# A helical minibinder on the surface of a phosphocarrier protein

The binder covers a mostly helical surface of its target, a phosphocarrier protein from Gammaproteobacteria. Alanine, isoleucine, leucine and methionine side chains form a hydrophobic patch there, bordered by polar and charged residues.

Target sequence: MNRHSCTLLISNKRGLHARASASLASLAACFPCDIGLGPSPEQLCNAKNILEVMMLAASPGTELHLCAEGEQAAEAVSALQQLVNDRFNEDQDSPTKP

Starting binder, 81 residues: SYARHFKEALEEAKEDPERRESIEGVERFFGKNGELMERLEKAESVKEAMEVLNELLEKIKDEDLFLAALEFLAEFLRAQQ

Predicted structure:
Amino acid sequence: MNRHSCTLLISNKRGLHARASASLASLAACFPCDIGLGPSPEQLCNAKNILEVMMLAASPGTELHLCAEGEQAAEAVSALQQLVNDRFNEDQDSPTKP
Amino acid sequence: SYARHFKEALEEAKEDPERRESIEGVERFFGKNGELMERLEKAESVKEAMEVLNELLEKIKDEDLFLAALEFLAEFLRAQQ
Repeated sequence: MNRHSCTLLISNKRGLHARASASLASLAACFPCDIGLGPSPEQLCNAKNILEVMMLAASPGTELHLCAEGEQAAEAVSALQQLVNDRFNEDQDSPTKP
Repeated sequence: SYARHFKEALEEAKEDPERRESIEGVERFFGKNGELMERLEKAESVKEAMEVLNELLEKIKDEDLFLAALEFLAEFLRAQQ
């Protein structure tokens, strides 16, 4: 069973703007599995398509559903979650923990 | 048509002086791709328009132009929904 999902919290200051979206889609493209991303399980876009990711227009504080299915699905979810948790390596001056 | 709306969106975006130079770059690049403009003219849905515009993005090698085009195209496509 190669289906994995999680919720991503968009917490970088600029949200899913062009550079962040490009980073997300490029990372997703490294995996052979199908990867969906969206505001609900019924509204998932292709996470490997940069333009579709941009159209989500996720602002800081937005939670998105991530679903990967197929070969390396667990690894894909983990990698994408790490990228988002690292705030796309954009925000070096804003601590995220209490 | 999506092509006419795209041209209108370009003109509107150029009214912002902070965006004008980058949008002119997008406009020039699109003008060199008349085949894509014809396909955008024929698009019957936002999904079809997105497929055409994604091909444009794939042709852009300059990072600054790519990022500007990506932001503009996403704004345009959202407005068509």

The target's patch comprises A18, I50, L51, M54 and M55, with R19, N49 and E52 on its rim. The binder faces it with helices 4 and 5. All structures and binding outcomes here are computed predictions, not laboratory measurements.

Each step makes one or two mutations in the parent, meaning the best binder so far. Mutations are carried forward only when the variant becomes the new parent.

## Helix 5 and the hydrophobic patch

Problem 1. What happens when the binder changes from L to D at position 70?

Solution. The variant is expected to be a far weaker binder and is dropped. L70 lies among target A18, I50, L51 and M54, whereas with D70 the binder cannot be placed reliably. Burying a charge among nonpolar groups probably costs too much.

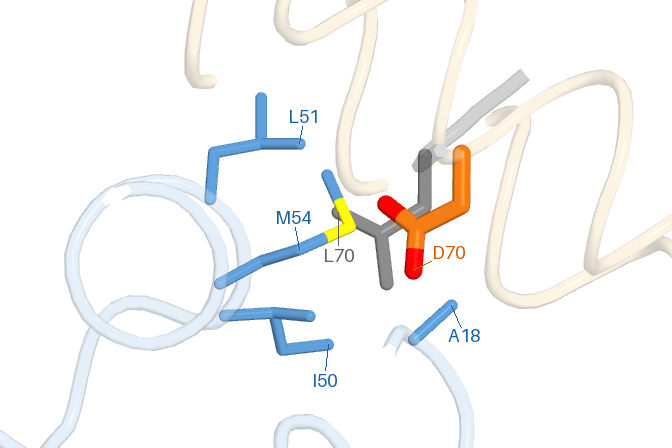
L to D at position 70 near target A18, I50, L51 and M54, with the old side chain gray, the new one orange and target residues blue. Throughout, dashed lines are the polar contacts of just the one model drawn; a bond that most other predictions lack is treated as absent in the text.

Problem 2. How does the binder fare with E to F at position 71 and R to I at position 78?

Solution. It scores below the parent, which stays. F71 rests against target A18 and M54, which E71 only grazes, and I78 meets target M55 as R78 does. Binder L67, however, loses target A18. Added hydrophobic surface is no guarantee of improvement, though neither mutation can be blamed separately.

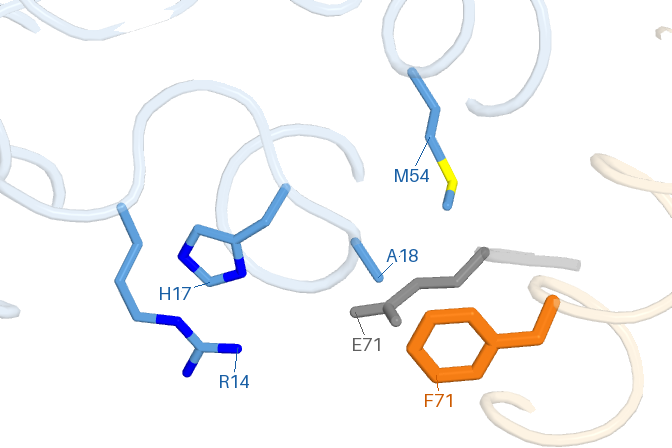
E to F at position 71, beside target R14, H17, A18 and M54.

Problem 3. What follows from L to I at position 77?

Solution. The variant scores about level with the parent, so L77 stays. Leucine reaches target L51 and M55, while isoleucine, branching nearer the backbone, reaches only M55. This position's contact with L51 seems dispensable.

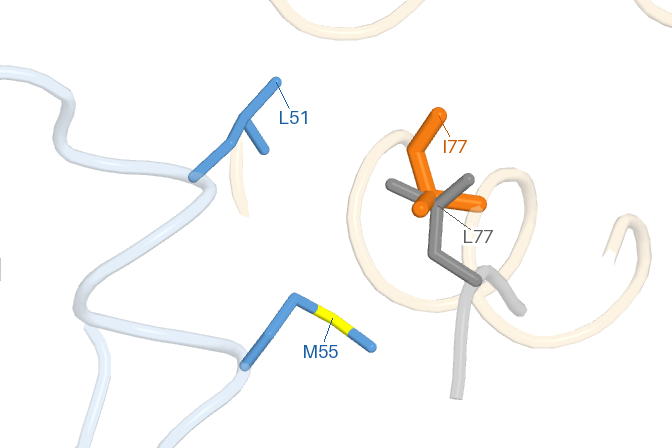
L to I at position 77, beside target L51 and M55.

Problem 4. What is the effect of N to V at position 54 with L to E at position 67?

Solution. Predicted binding is essentially unchanged, and neither mutation is kept. Binder position 54 trades target N49 for L51. E67 retains the leucine's contacts with target A18 and R19 and adds a salt bridge to R19. The two effects may be small, or they may cancel.

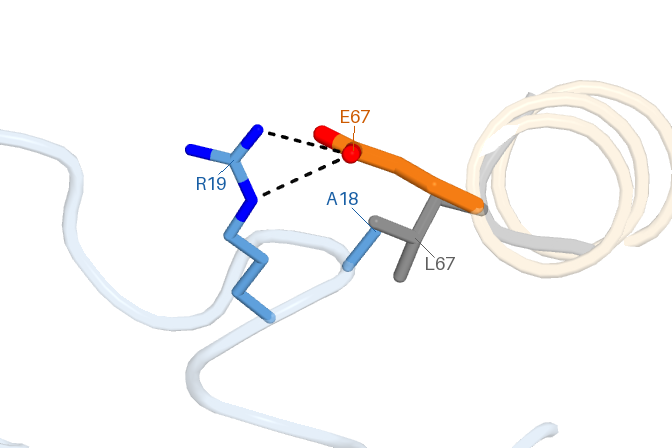
L to E at position 67, beside target A18 and R19.

Problem 5. Where do E to I at position 63 and L to A at position 70 leave the design?

Solution. It is expected to be a far stronger binder and becomes the parent. I63 gives up the salt bridge to target R19, and A70 only brushes the patch that L70 presses against. Elsewhere, binder E71 gains a hydrogen bond to the backbone of target A18, and binder L77 loses target L51. A smaller nonpolar residue at 70 may let helix 5 settle more favorably, but the credit belongs to the pair.

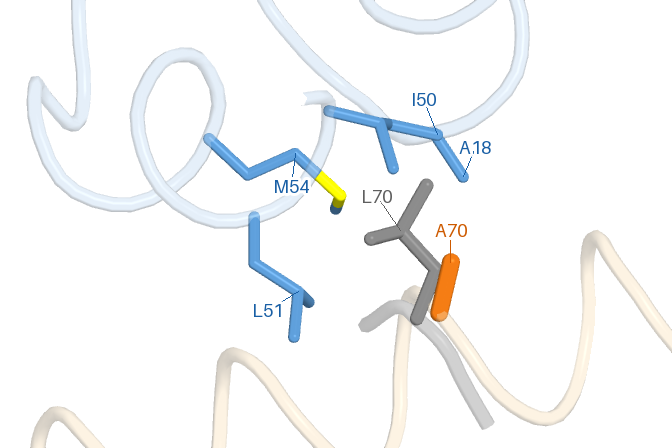
L to A at position 70, among target A18, I50, L51 and M54.

## The flanks of the patch

Problem 6. What comes of E to Q at position 71 with L to F at position 77?

Solution. This pair scores far below the parent and is discarded. Q71 loses target A18, hydrogen bond included, and binder R78 loses its hydrogen bond to the backbone of target M54. F77 reaches target L51 as well as M55, binder K47 pairs with target E52, and binder N54 engages target N49 and the I50 backbone. These gains apparently cannot offset the lost bonds or the ring's bulk.

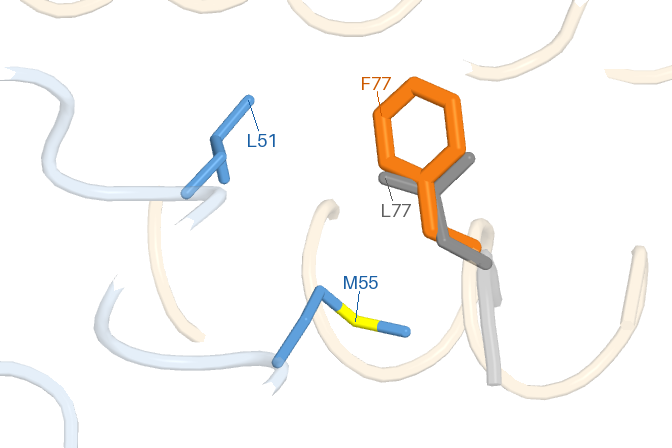
L to F at position 77, beside target L51 and M55.

Problem 7. How does the design respond to L to E at position 53 and F to E at position 66?

Solution. A much weaker binder is expected, so the parent stands. Position 53 skims target L51 either way, but E66 loses the ring's contact with target I50. New contacts from binder M50 to target M55 and binder N54 to target N49 do not compensate. The charges may leave the patch less covered or disturb the binder's own packing.

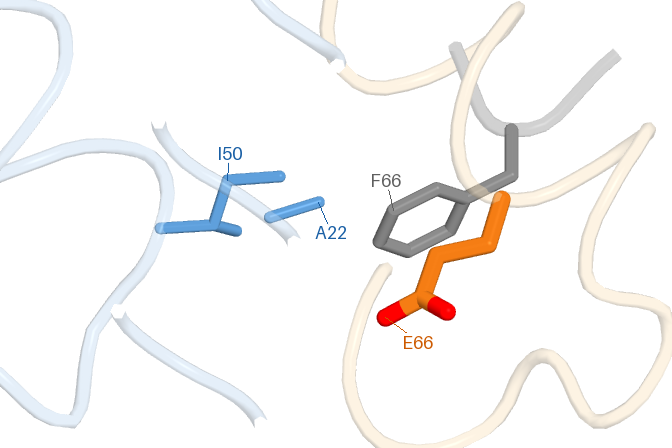
F to E at position 66, near target A22 and I50.

Problem 8. What do A to G at position 70 and E to Y at position 71 do together?

Solution. The variant scores far below the parent and is set aside. In the parent, A70 lightly meets the patch and E71 bonds to the backbone of target A18; now no dependable arrangement emerges. Glycine may loosen the helix, and tyrosine may fit poorly in place of glutamate.

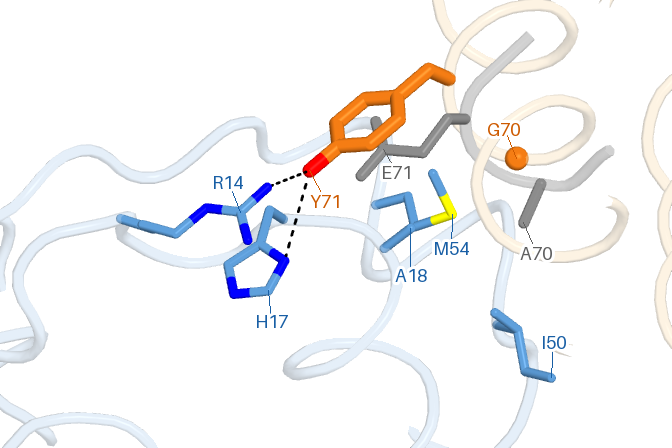
A to G at position 70 and E to Y at position 71, with target R14, H17, A18, I50 and M54.

Problem 9. What results from F to N at position 66 with L to I at position 77?

Solution. The design is expected to be a much weaker binder and is not kept. N66 loses target I50, while I77 still meets target M55. Since I77 makes little difference in step 3, albeit in an earlier parent, losing F66 is the likelier cause, consistent with step 7.

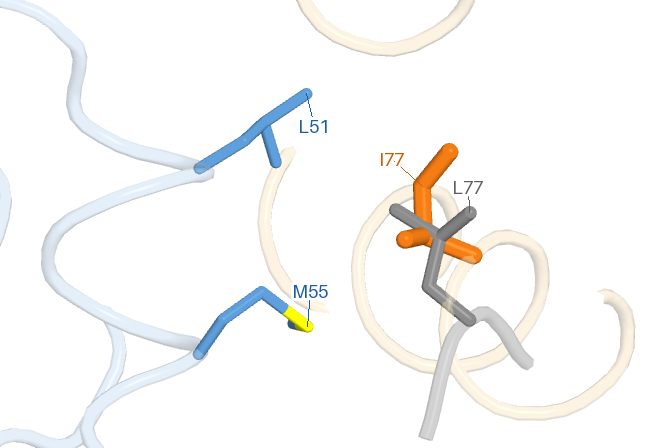
L to I at position 77, with target L51 and M55.

Problem 10. How do M to K at position 50 and E to I at position 71 affect the design?

Solution. It scores far below the parent, and both mutations are dropped. Binder M50 lies against target L51 and E52, and E71 bonds to target A18, but the variant's placement is uncertain. Lysine brings charge beside a hydrophobic residue, and an isoleucine side chain cannot hydrogen bond. Either could be responsible.

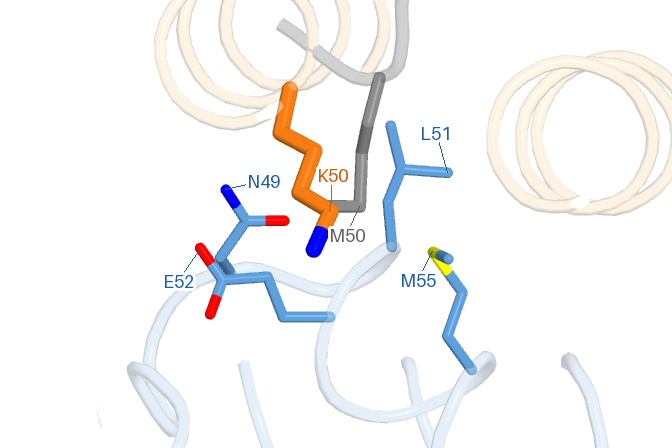
M to K at position 50, near target N49, L51, E52 and M55.

Problem 11. What does L to F at position 77 do alone?

Solution. A far weaker binder is predicted, and L77 remains. F77 keeps target M55 and adds L51, while binder F66 gains target A22, so the contacts do not explain the loss. With isoleucine tolerated here, the ring may simply be too bulky. This mutation could also account for step 6.

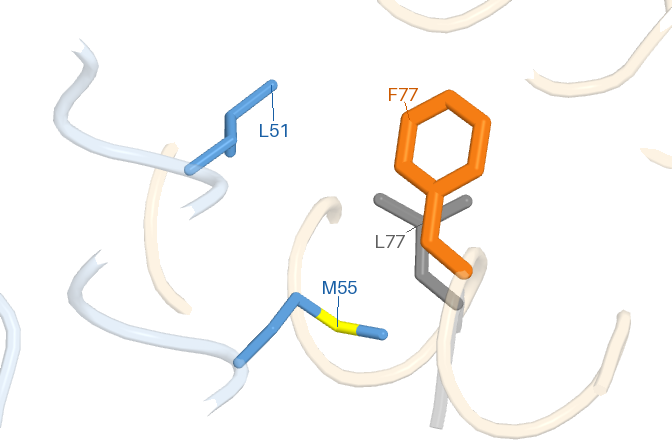
L to F at position 77, with target L51 and M55.

## Helix 4 and the charged rim

Problem 12. What happens with K to R at position 47 and N to L at position 54?

Solution. The variant scores above the parent and replaces it. R47 forms a salt bridge with target E52, where K47 has no lasting contact. L54 sits against target L51, whereas N54 only grazes target N49 and L51. Binder E71 also gains target M54. Both charge pairing and hydrophobic cover plausibly help, though their shares are unknown.

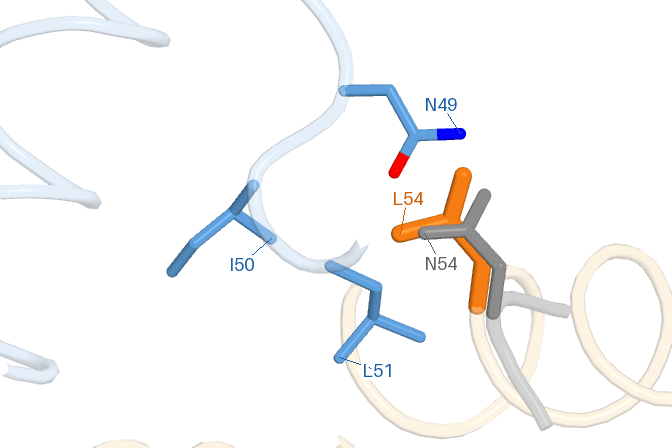
N to L at position 54, beside target N49, I50 and L51.

Problem 13. What is the outcome of R to I at position 47 with E to R at position 71?

Solution. The design is expected to be a far weaker binder, so the parent is retained. The mutations remove the side chains that bond to target E52 and the A18 backbone, and no trustworthy complex is predicted. Isoleucine cannot form a salt bridge, and arginine cannot replace glutamate as a hydrogen bond acceptor; either loss may matter.

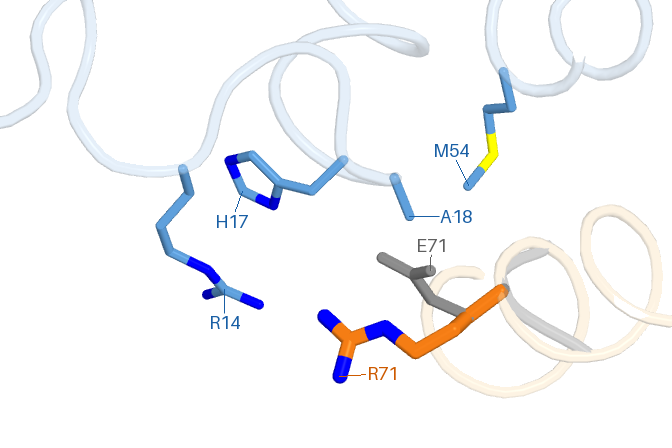
E to R at position 71, with the variant laid onto the parent's pose near target R14, H17, A18 and M54.

Problem 14. How does F to A at position 72 change the picture?

Solution. It scores far below the parent and is rejected. F72 has no regular contact with the target, yet with A72 the binder has no clear placement. The ring probably supports the binder's own fold, holding helix 5 in position.

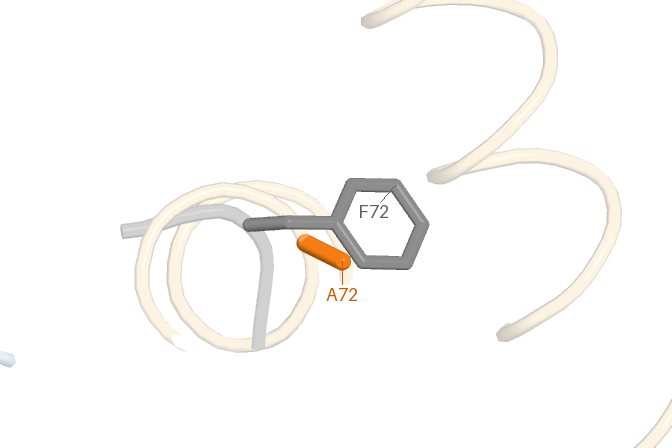
F to A at position 72, with the variant laid onto the parent's pose and no target residue close enough to draw.

Problem 15. What follows from L to D at position 67?

Solution. The variant is expected to be a stronger binder and becomes the parent. D67 keeps the contacts with target A18 and R19 and adds a salt bridge to R19. Binder A70 now rests on target M54, and binder R78 reaches target A57. Glutamate also forms this bridge in step 4 without a net gain, so aspartate's shorter reach or the different accompanying residues may matter.

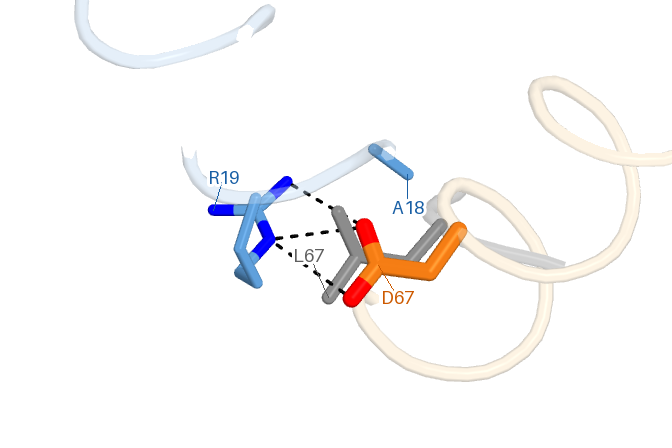
L to D at position 67, beside target A18 and R19.

Problem 16. What comes of E to K at position 15 with L to F at position 54?

Solution. The pair scores below the parent and is not carried forward. Binder position 15, in helix 1, engages the target in neither form. F54 spreads over target N49, I50 and L51, while L54 meets just L51. The ring may crowd the interface, or the charge reversal may affect the binder itself.

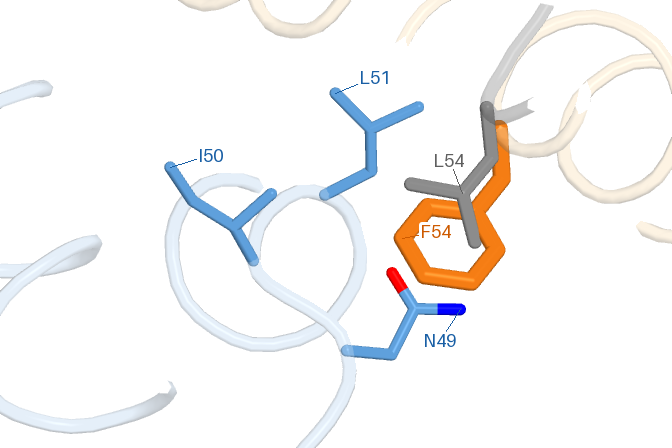
L to F at position 54, beside target N49, I50 and L51.

Problem 17. How does the binder fare with R to N at position 47 and L to N at position 57?

Solution. It is expected to be a much weaker binder, and the parent stays. R47 pairs with target E52 and L57 covers target L51, but with the asparagines the complex becomes uncertain. Short, neutral and polar, asparagine seems ill suited to either role.

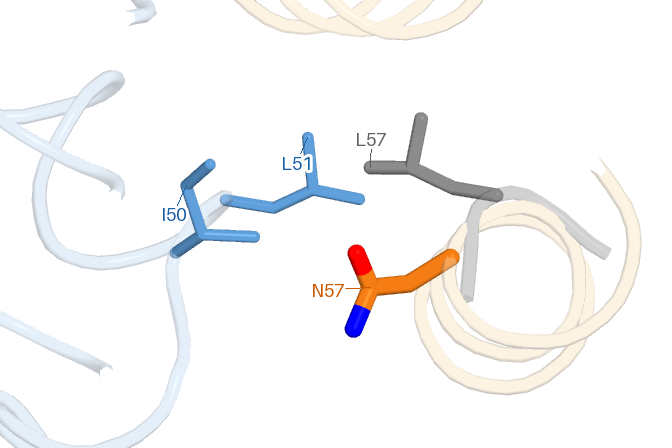
L to N at position 57, with the variant laid onto the parent's pose near target I50 and L51.

## The whole interface

The best design comes from step 15 and scores far above the start. It carries K to R at position 47, N to L at position 54, E to I at position 63, L to D at position 67 and L to A at position 70.

Final sequence: SYARHFKEALEEAKEDPERRESIEGVERFFGKNGELMERLEKAESVREAMEVLLELLEKIKDIDLFDAAAEFLAEFLRAQQ

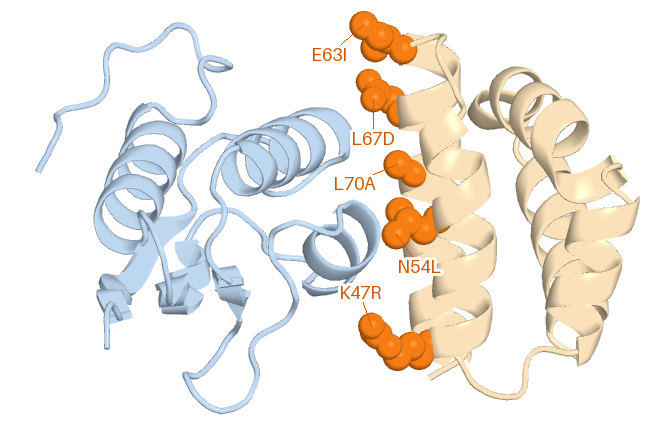
The final complex, with the target pale blue, the binder pale orange and side chains that differ from the start as orange spheres.

The predictions favor a nonpolar center with carefully sized side chains. Binder M50, L54, L57, L73 and L77 surround target L51, binder F66 covers target I50, and the small A70 and A74 lie against target M54. Binder F72 seems necessary for structural support.

At the rim, they favor complementary polar groups: R47 opposite target E52, and D67 opposite target R19, which binder I63 also touches in the final complex. Binder E71 and R78 hydrogen bond to the target backbone at A18 and M54, respectively. Every variant replacing E71 scores below its parent, though each carries a second mutation.

The predictions argue against a charge at binder position 70, a phenylalanine at 77 and trimming F72. Paired mutations also caution against polar residues at 50, 57 and 66, glycine at 70 and a ring at 54. As modelled, this target prefers a snug hydrophobic fit edged by matching charges over added bulk.